# A nanobody against a Fis family transcriptional regulator

The target was a Fis family transcriptional regulator from Burkholderiaceae: MDQASVREQSLAYHLALATCRNGHGNGHLCNELMRAIYVAWFLQQAGYGNEPVEKFKTTEHAIEDALARAHESNEWLLAGDAMPAFEGLLALHDSQLAVAPLHKIIEAERRLKHFLAGTASSPIPETDRGDF

The starting nanobody (VHH) had 124 residues: EVQLVESGGGLVQPGGSLRLSCAASGPTISIATMSWVRQAPGKGLEWIGRINFFGSTAYNPSLKSLVTISRDNSKNTLYLQMNSLRAEDTATYYCAKAKYALELSGDIDALDYWGQGTTVTVSS

Co-folded model of the target and the binder:
Amino acid sequence: MDQASVREQSLAYHLALATCRNGHGNGHLCNELMRAIYVAWFLQQAGYGNEPVEKFKTTEHAIEDALARAHESNEWLLAGDAMPAFEGLLALHDSQLAVAPLHKIIEAERRLKHFLAGTASSPIPETDRGDF
Amino acid sequence: EVQLVESGGGLVQPGGSLRLSCAASGPTISIATMSWVRQAPGKGLEWIGRINFFGSTAYNPSLKSLVTISRDNSKNTLYLQMNSLRAEDTATYYCAKAKYALELSGDIDALDYWGQGTTVTVSS
Repeated sequence: MDQASVREQSLAYHLALATCRNGHGNGHLCNELMRAIYVAWFLQQAGYGNEPVEKFKTTEHAIEDALARAHESNEWLLAGDAMPAFEGLLALHDSQLAVAPLHKIIEAERRLKHFLAGTASSPIPETDRGDF
Repeated sequence: EVQLVESGGGLVQPGGSLRLSCAASGPTISIATMSWVRQAPGKGLEWIGRINFFGSTAYNPSLKSLVTISRDNSKNTLYLQMNSLRAEDTATYYCAKAKYALELSGDIDALDYWGQGTTVTVSS
């Protein structure tokens, strides 16, 4: 992507995170954050990045917990202890958008669309520790 | 607390169409994964499809050409459009909420809140 488009996307995602962090989030902002994290995962699978899988799982769980709280109590809160994981993965995604060829970014977005229309439980594998 | 009430069932001729509704009370379904499931007389539960937190739909491959799931967030209502109905589509149809909003699977065991169902009979 060109530099201006990368900066615009980066500002949108980082603002969404800040809004969710300060208690003013909503379902739409959480949706956008999780889509960005899943695209970052697919781009890492394509060779763009090397973040630990548990960082991606941490953000997944934090979004789920926030949605569960919003559903039960109408209170929007993204857990503060998940913020380093979100910040790290959005910084990863900024780098991916800057260096990955456009056709790789488009392919990652197509993989996300296909995955979300399917029946698999998550695109991110479970960790091997304690879960088997 | 979620309460789900299906409606729109009844008698329909083969080849006909029918739209089922699922009215949700309590928390909005726009932040949940919602499924339709059916049970034909004397048969097990069959997952039809779902609409997830992201607004994306997925369907049982054997039913994909016959059904469309949608929701109207302003009415907190889930819909199932069924077309080209056959006698084998006679069943009780349930809407159900997944325990987790990010649940993408058709695993019926992942559904924790169920409506009471509405009966569809396809008969000439």

Residues are numbered sequentially along each chain, without an antibody numbering scheme. All structures and outcomes were computed rather than measured, and real binding may differ.

The target site included helical surfaces around Met34 and from Glu60 to His71, and a helical stretch, Phe115 to Ala117, that ran into a loop, Gly118 to Ser121. The nanobody's CDR1 lay against target His71, CDR2 reached from target Asn31 to Gly118, and CDR3 from target Glu64 to Thr119. Each round mutated the best design so far and was ranked against it.

## Round 1. Arg50Ser + Ser105Thr

With Arg50Ser + Ser105Thr, the nanobody was predicted to grip the target worse, and the starting design stayed. In CDR2, Arg50 had hydrogen-bonded to the backbone of target Leu116 and Gly118, while Ser105 in CDR3 had shared a backbone hydrogen bond with target Thr119. The variant could not be placed reliably. Serine is probably too short to replace arginine's bonds, but neither mutation was tested alone.

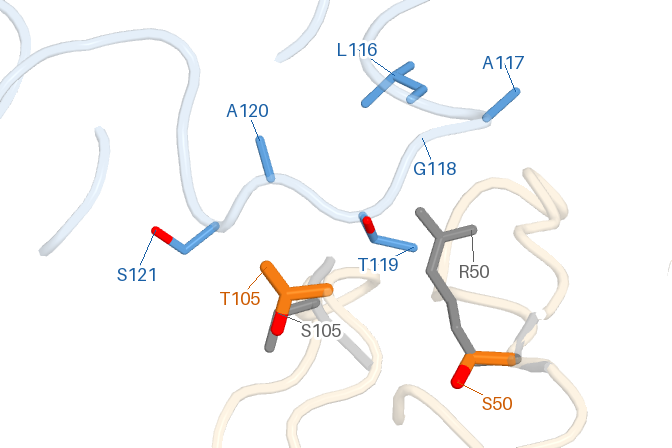
Arg50Ser + Ser105Thr laid onto the earlier pose, with old side chains gray, new ones orange and target Leu116 to Ser121 blue. In every panel, a dashed line is a polar contact in that particular model; the text goes by what most predictions agree on, which may be fewer bonds.

## Round 2. Ser105His

Once Ser105His was made, the modelled interaction was undermined, and the mutation was dropped. No dependable binding geometry emerged. Histidine could in principle keep serine's backbone bond to target Thr119, so the difficulty may have been fitting its ring beside the loop.

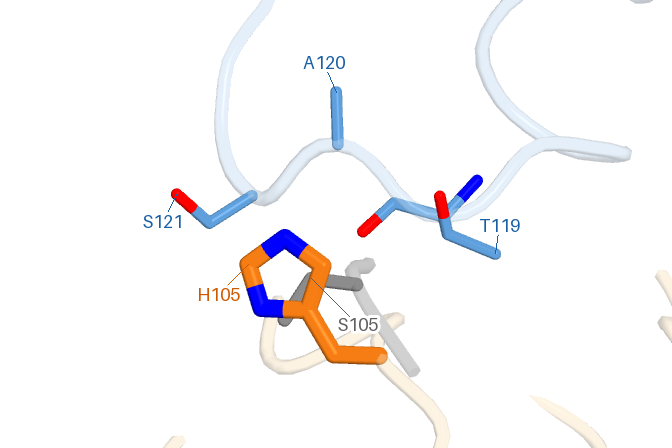
Ser105His beside target Thr119, Ala120 and Ser121.

## Round 3. Tyr100Thr

For Tyr100Thr, the direction of predicted binding was downward, and tyrosine stayed. This CDR3 residue had rested against target Glu64. Threonine offers much less packing surface than an aromatic ring, a plausible cause, although its own contacts could not be established.

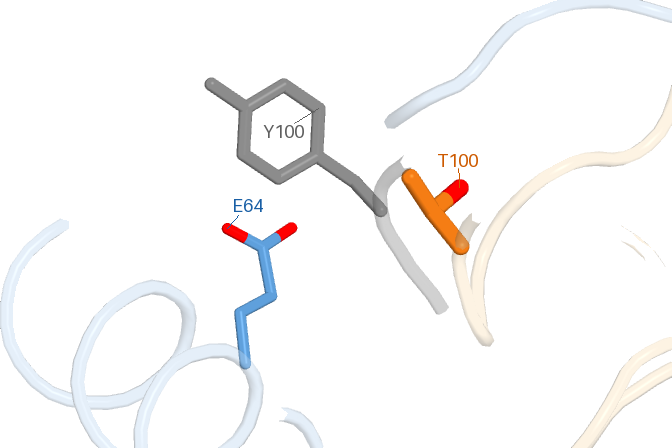
Tyr100Thr beside target Glu64.

## Round 4. Ser105Trp

Relative to the best design so far, Ser105Trp weakened the computed association and was set aside. Where serine had bonded to target Thr119, tryptophan had no well-defined placement. Together with histidine, it suggested that bulky rings suited this position poorly.

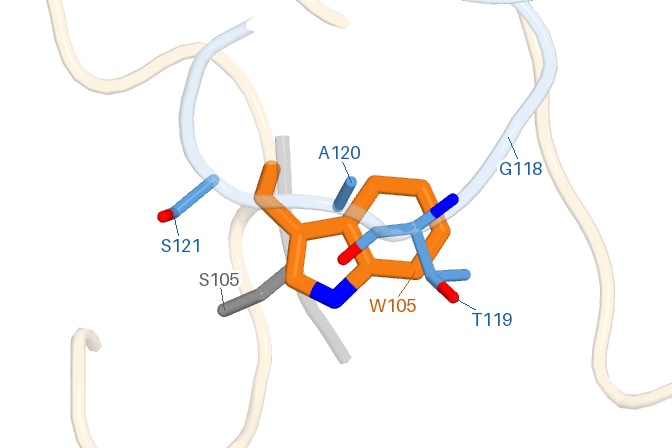
Ser105Trp laid onto the earlier pose, with target Gly118 to Ser121.

## Round 5. Tyr100Glu + Leu104Tyr

With Tyr100Glu + Leu104Tyr, the modelled complex seemed more loosely bound, and neither was kept. The original CDR3 residues had packed against target Glu64 and Phe115, respectively, whereas the variant's arrangement was uncertain. Glutamate might repel target Glu64, and tyrosine might crowd target Phe115, but the two effects could not be separated.

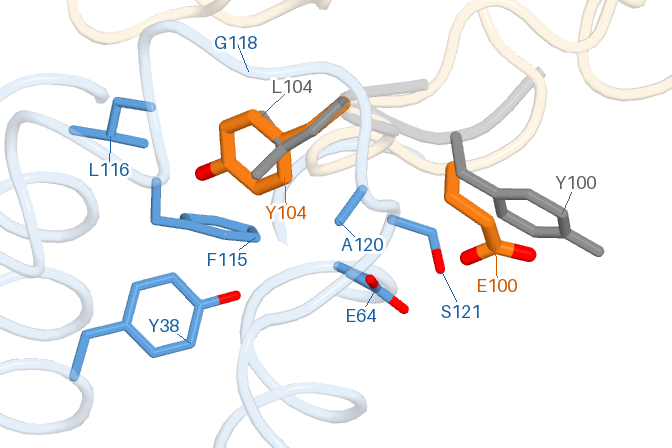
Tyr100Glu + Leu104Tyr among target residues including Tyr38, Glu64 and Phe115.

## Round 6. Ser56Leu

The binder with Ser56Leu was predicted to underperform the best design so far, which remained the starting sequence. In CDR2, Ser56 had touched target Leu116 and hydrogen-bonded to the backbone of that residue and Ala117. Leucine gave no trustworthy pose. It lacks the hydroxyl and also reaches farther, so its shape may have fitted poorly at such close range.

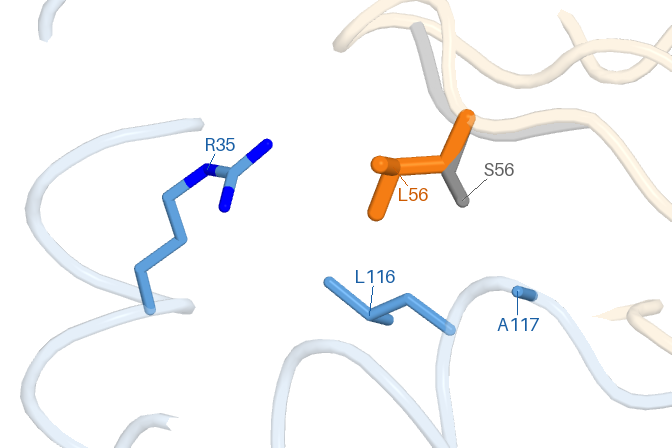
Ser56Leu laid onto the earlier pose, with target Arg35, Leu116 and Ala117.

## Round 7. Leu104Asn

With Leu104Asn, the nanobody was predicted to grip the target far better, and this became the best design so far. Leucine had simply packed against target Phe115. Asparagine hydrogen-bonded to that residue's backbone and lay against target Thr119, although binder Phe53 lost its backbone bond to target Asn31.

Where a helix ends, backbone groups often lack hydrogen-bond partners. Asparagine is close to leucine in size, but its amide can donate and accept such bonds, which probably explains the gain.

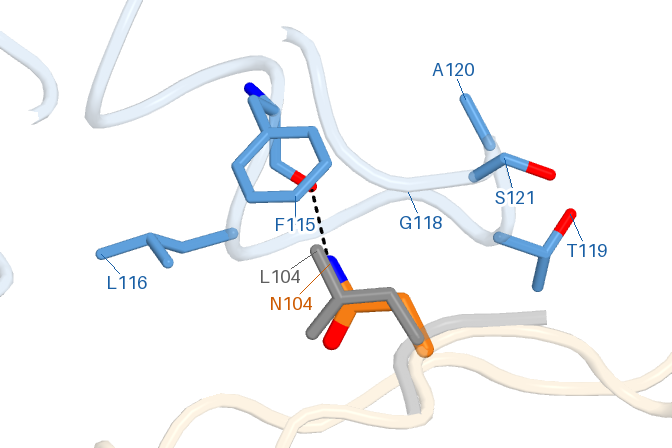
Leu104Asn beside target Phe115, Leu116 and Gly118 to Ser121.

## Round 8. Arg50Lys + Phe54Val

Once Arg50Lys + Phe54Val was introduced, the predicted interaction was severely undermined, and the pair was discarded. In CDR2, Phe54 had nestled among target Asn31, Met34, Arg35, Tyr38 and Leu116, with its backbone bonded to target Arg35. The variant could not be positioned with confidence. Valine would fill less of that space, and lysine, despite its charge, might not bridge target Leu116 and Gly118 as arginine had. Either could have contributed.

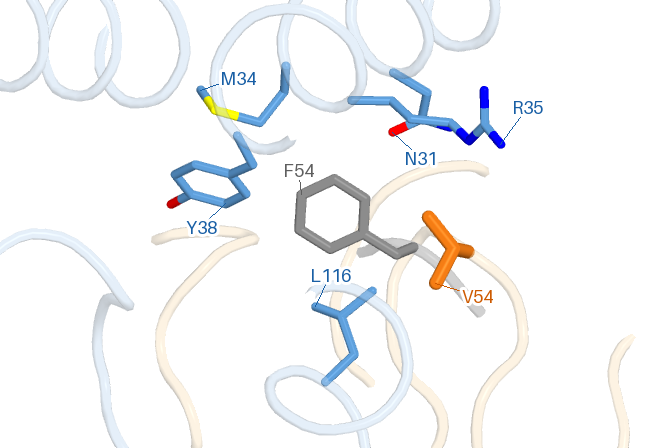
Phe54Val among target Asn31, Met34, Arg35, Tyr38 and Leu116.

## Round 9. Ala32Gly

Ala32Gly sent predicted binding steeply downward and was not retained. In CDR1, Ala32 had only grazed target His71, and the variant's contacts were unresolved, so contacts did not explain the loss. Glycine may have made the binder's loop too flexible.

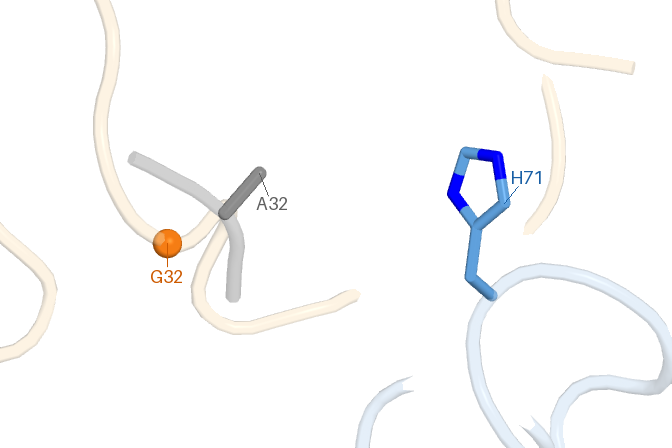
Ala32Gly near target His71.

## Round 10. Phe54Leu

Relative to the best design so far, Phe54Leu greatly weakened the computed association, and phenylalanine stayed. No reliable pose replaced the ring's packing between the target's Asn31 to Tyr38 stretch and Leu116. Because leucine is also hydrophobic, this single mutation suggested that the ring's size and flat shape mattered.

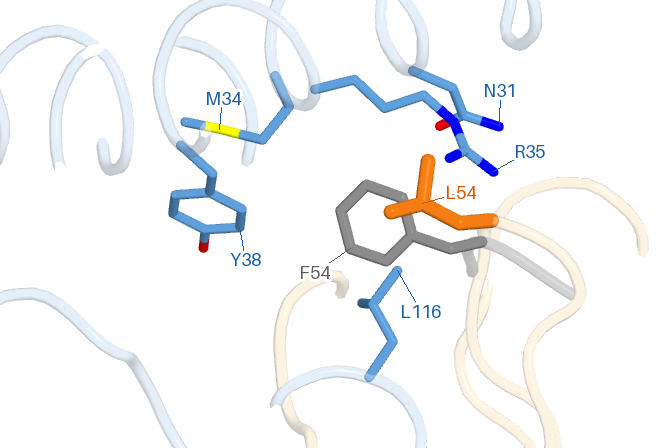
Phe54Leu among target Asn31, Met34, Arg35, Tyr38 and Leu116.

## Round 11. Pro27Phe + Ser105Thr

With Pro27Phe + Ser105Thr, the modelled complex seemed more tightly bound, and both were carried forward. In CDR1, phenylalanine packed against target His71, as proline had. Binder Ser105 by now only brushed target Thr119, whereas threonine rested on target Ser121.

Elsewhere, binder Thr28 gained a backbone hydrogen bond to target His71, and binder Leu102 gained packing against target Glu60. Binder Ile31, Phe53 and Lys97 lost their packing against target Ala70, Gly27 and His71, respectively. An aromatic partner for histidine and an extra methyl group beside the loop were both plausible benefits, but neither could be credited alone.

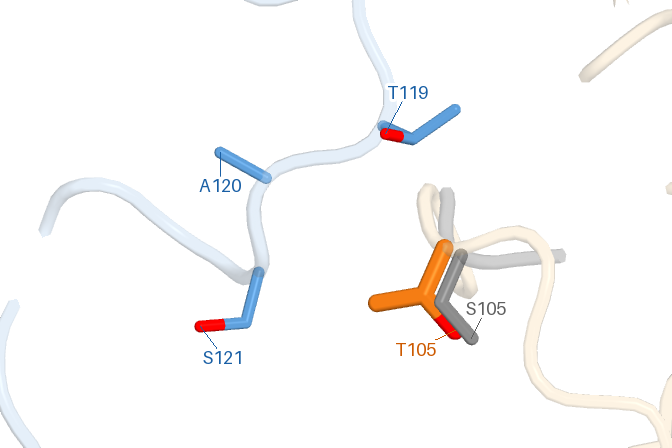
Ser105Thr beside target Thr119, Ala120 and Ser121.

## Round 12. Thr105Leu

The binder with Thr105Leu was predicted to fall far short of the best design so far, so threonine remained. Leucine kept the contact with target Ser121 and added a backbone bond to target Thr119, while binder Leu102 gained packing against target Leu67.

However, the binder's framework residue Trp47 lost its packing against target Thr119. Hydrogen bonds from binder Thr28 to target His71 and from binder Asn52 to target Leu116 also disappeared. Accommodating the larger side chain apparently cost more across the interface than it gained locally.

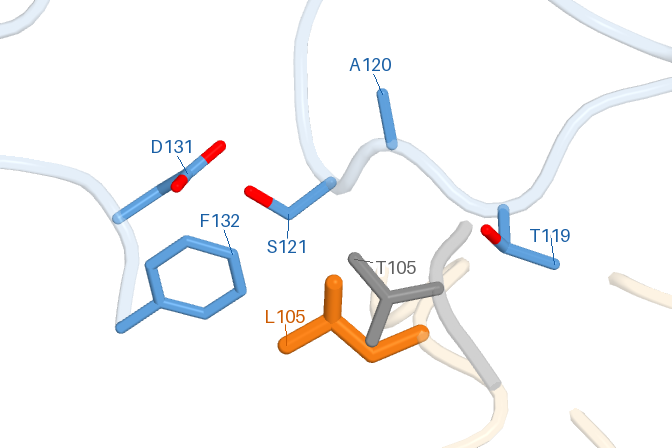
Thr105Leu with target Thr119 to Ser121, Asp131 and Phe132.

## Round 13. Ser56Val

With Ser56Val, the nanobody was expected to grip the target better, and the mutation was kept. By this stage, binder Ser56 packed against target Leu116 without its original hydrogen bonds. Valine packed against both target Leu116 and Ala117. A compact nonpolar group probably fitted where the longer leucine had not, though leucine had been tried in an earlier background.

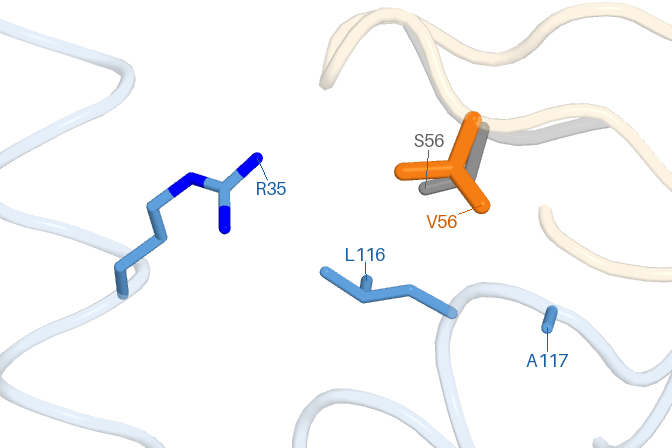
Ser56Val beside target Arg35, Leu116 and Ala117.

## Round 14. Phe54Glu + Ala101Val

Once Phe54Glu + Ala101Val was made, the computed interaction was badly undermined, and both were dropped. In CDR3, Ala101 had touched target Leu67 and bonded through its backbone to target Glu64. The variant had no credible placement. Glutamate would put a charge where the ring had packed, even if target Arg35 offered a possible partner, and valine might crowd target Leu67. Their shares of the loss remained unknown.

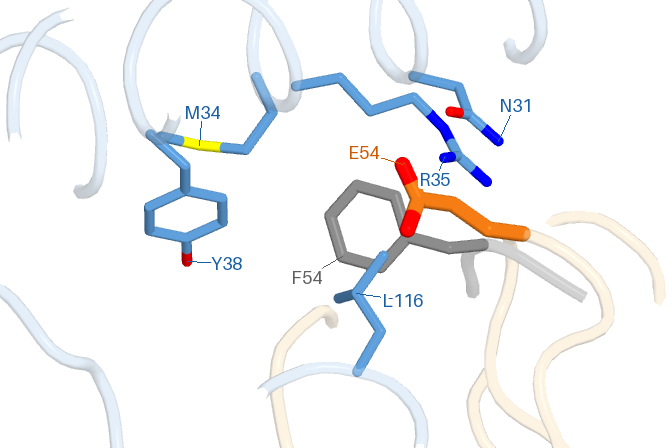
Phe54Glu laid onto the earlier pose, with target Asn31, Met34, Arg35, Tyr38 and Leu116.

## Round 15. Ala58Thr

For Ala58Thr, predicted binding moved sharply downward, and alanine stayed. This CDR2 residue had made only glancing contact with target Ala117, Gly118 and Thr119, and threonine's position could not be determined. Those light contacts did not explain the result, though there may have been no room for a branched side chain.

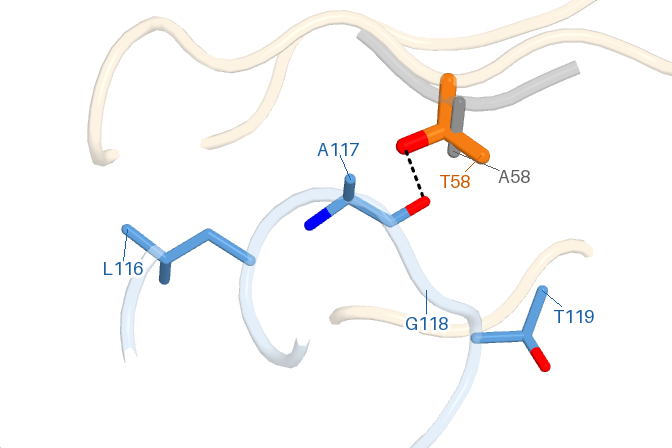
Ala58Thr beside target Leu116 to Thr119.

## The final design and what the target wants

The best design overall carried Pro27Phe + Ser56Val + Leu104Asn + Ser105Thr: EVQLVESGGGLVQPGGSLRLSCAASGFTISIATMSWVRQAPGKGLEWIGRINFFGVTAYNPSLKSLVTISRDNSKNTLYLQMNSLRAEDTATYYCAKAKYALENTGDIDALDYWGQGTTVTVSS

It was predicted to bind far better than the start, and its interface was modelled with confidence.

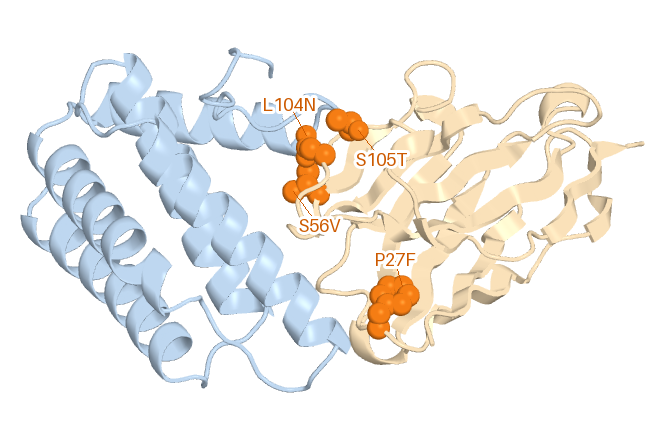
The final complex, with the target pale blue, the binder pale orange and side chains that differ from the start as orange spheres.

The predictions favored aromatic packing against the target's helices and polar partners for its backbone where helix turned into loop. Binder Phe54 supplied the ring among target Met34, Tyr38 and Leu116. Binder Asn104, the largest predicted gain, ultimately bonded to the backbone of target Phe115, Gly118 and Ala120, with binder Arg50 and Asn52 bonding along the same stretch.

Around these, the predictions favored compact binder side chains: valine at 56, alanine at 32 and 58, and threonine at 105, whose gain came jointly with phenylalanine at 27. Binder Tyr100, Ala101 and Leu102 held target Glu64 through ring packing and backbone bonds. The models argued against trading the rings at 54 and 100 for smaller groups, and against placing histidine, tryptophan or leucine at 105, leucine at 56, threonine at 58 or glycine at 32.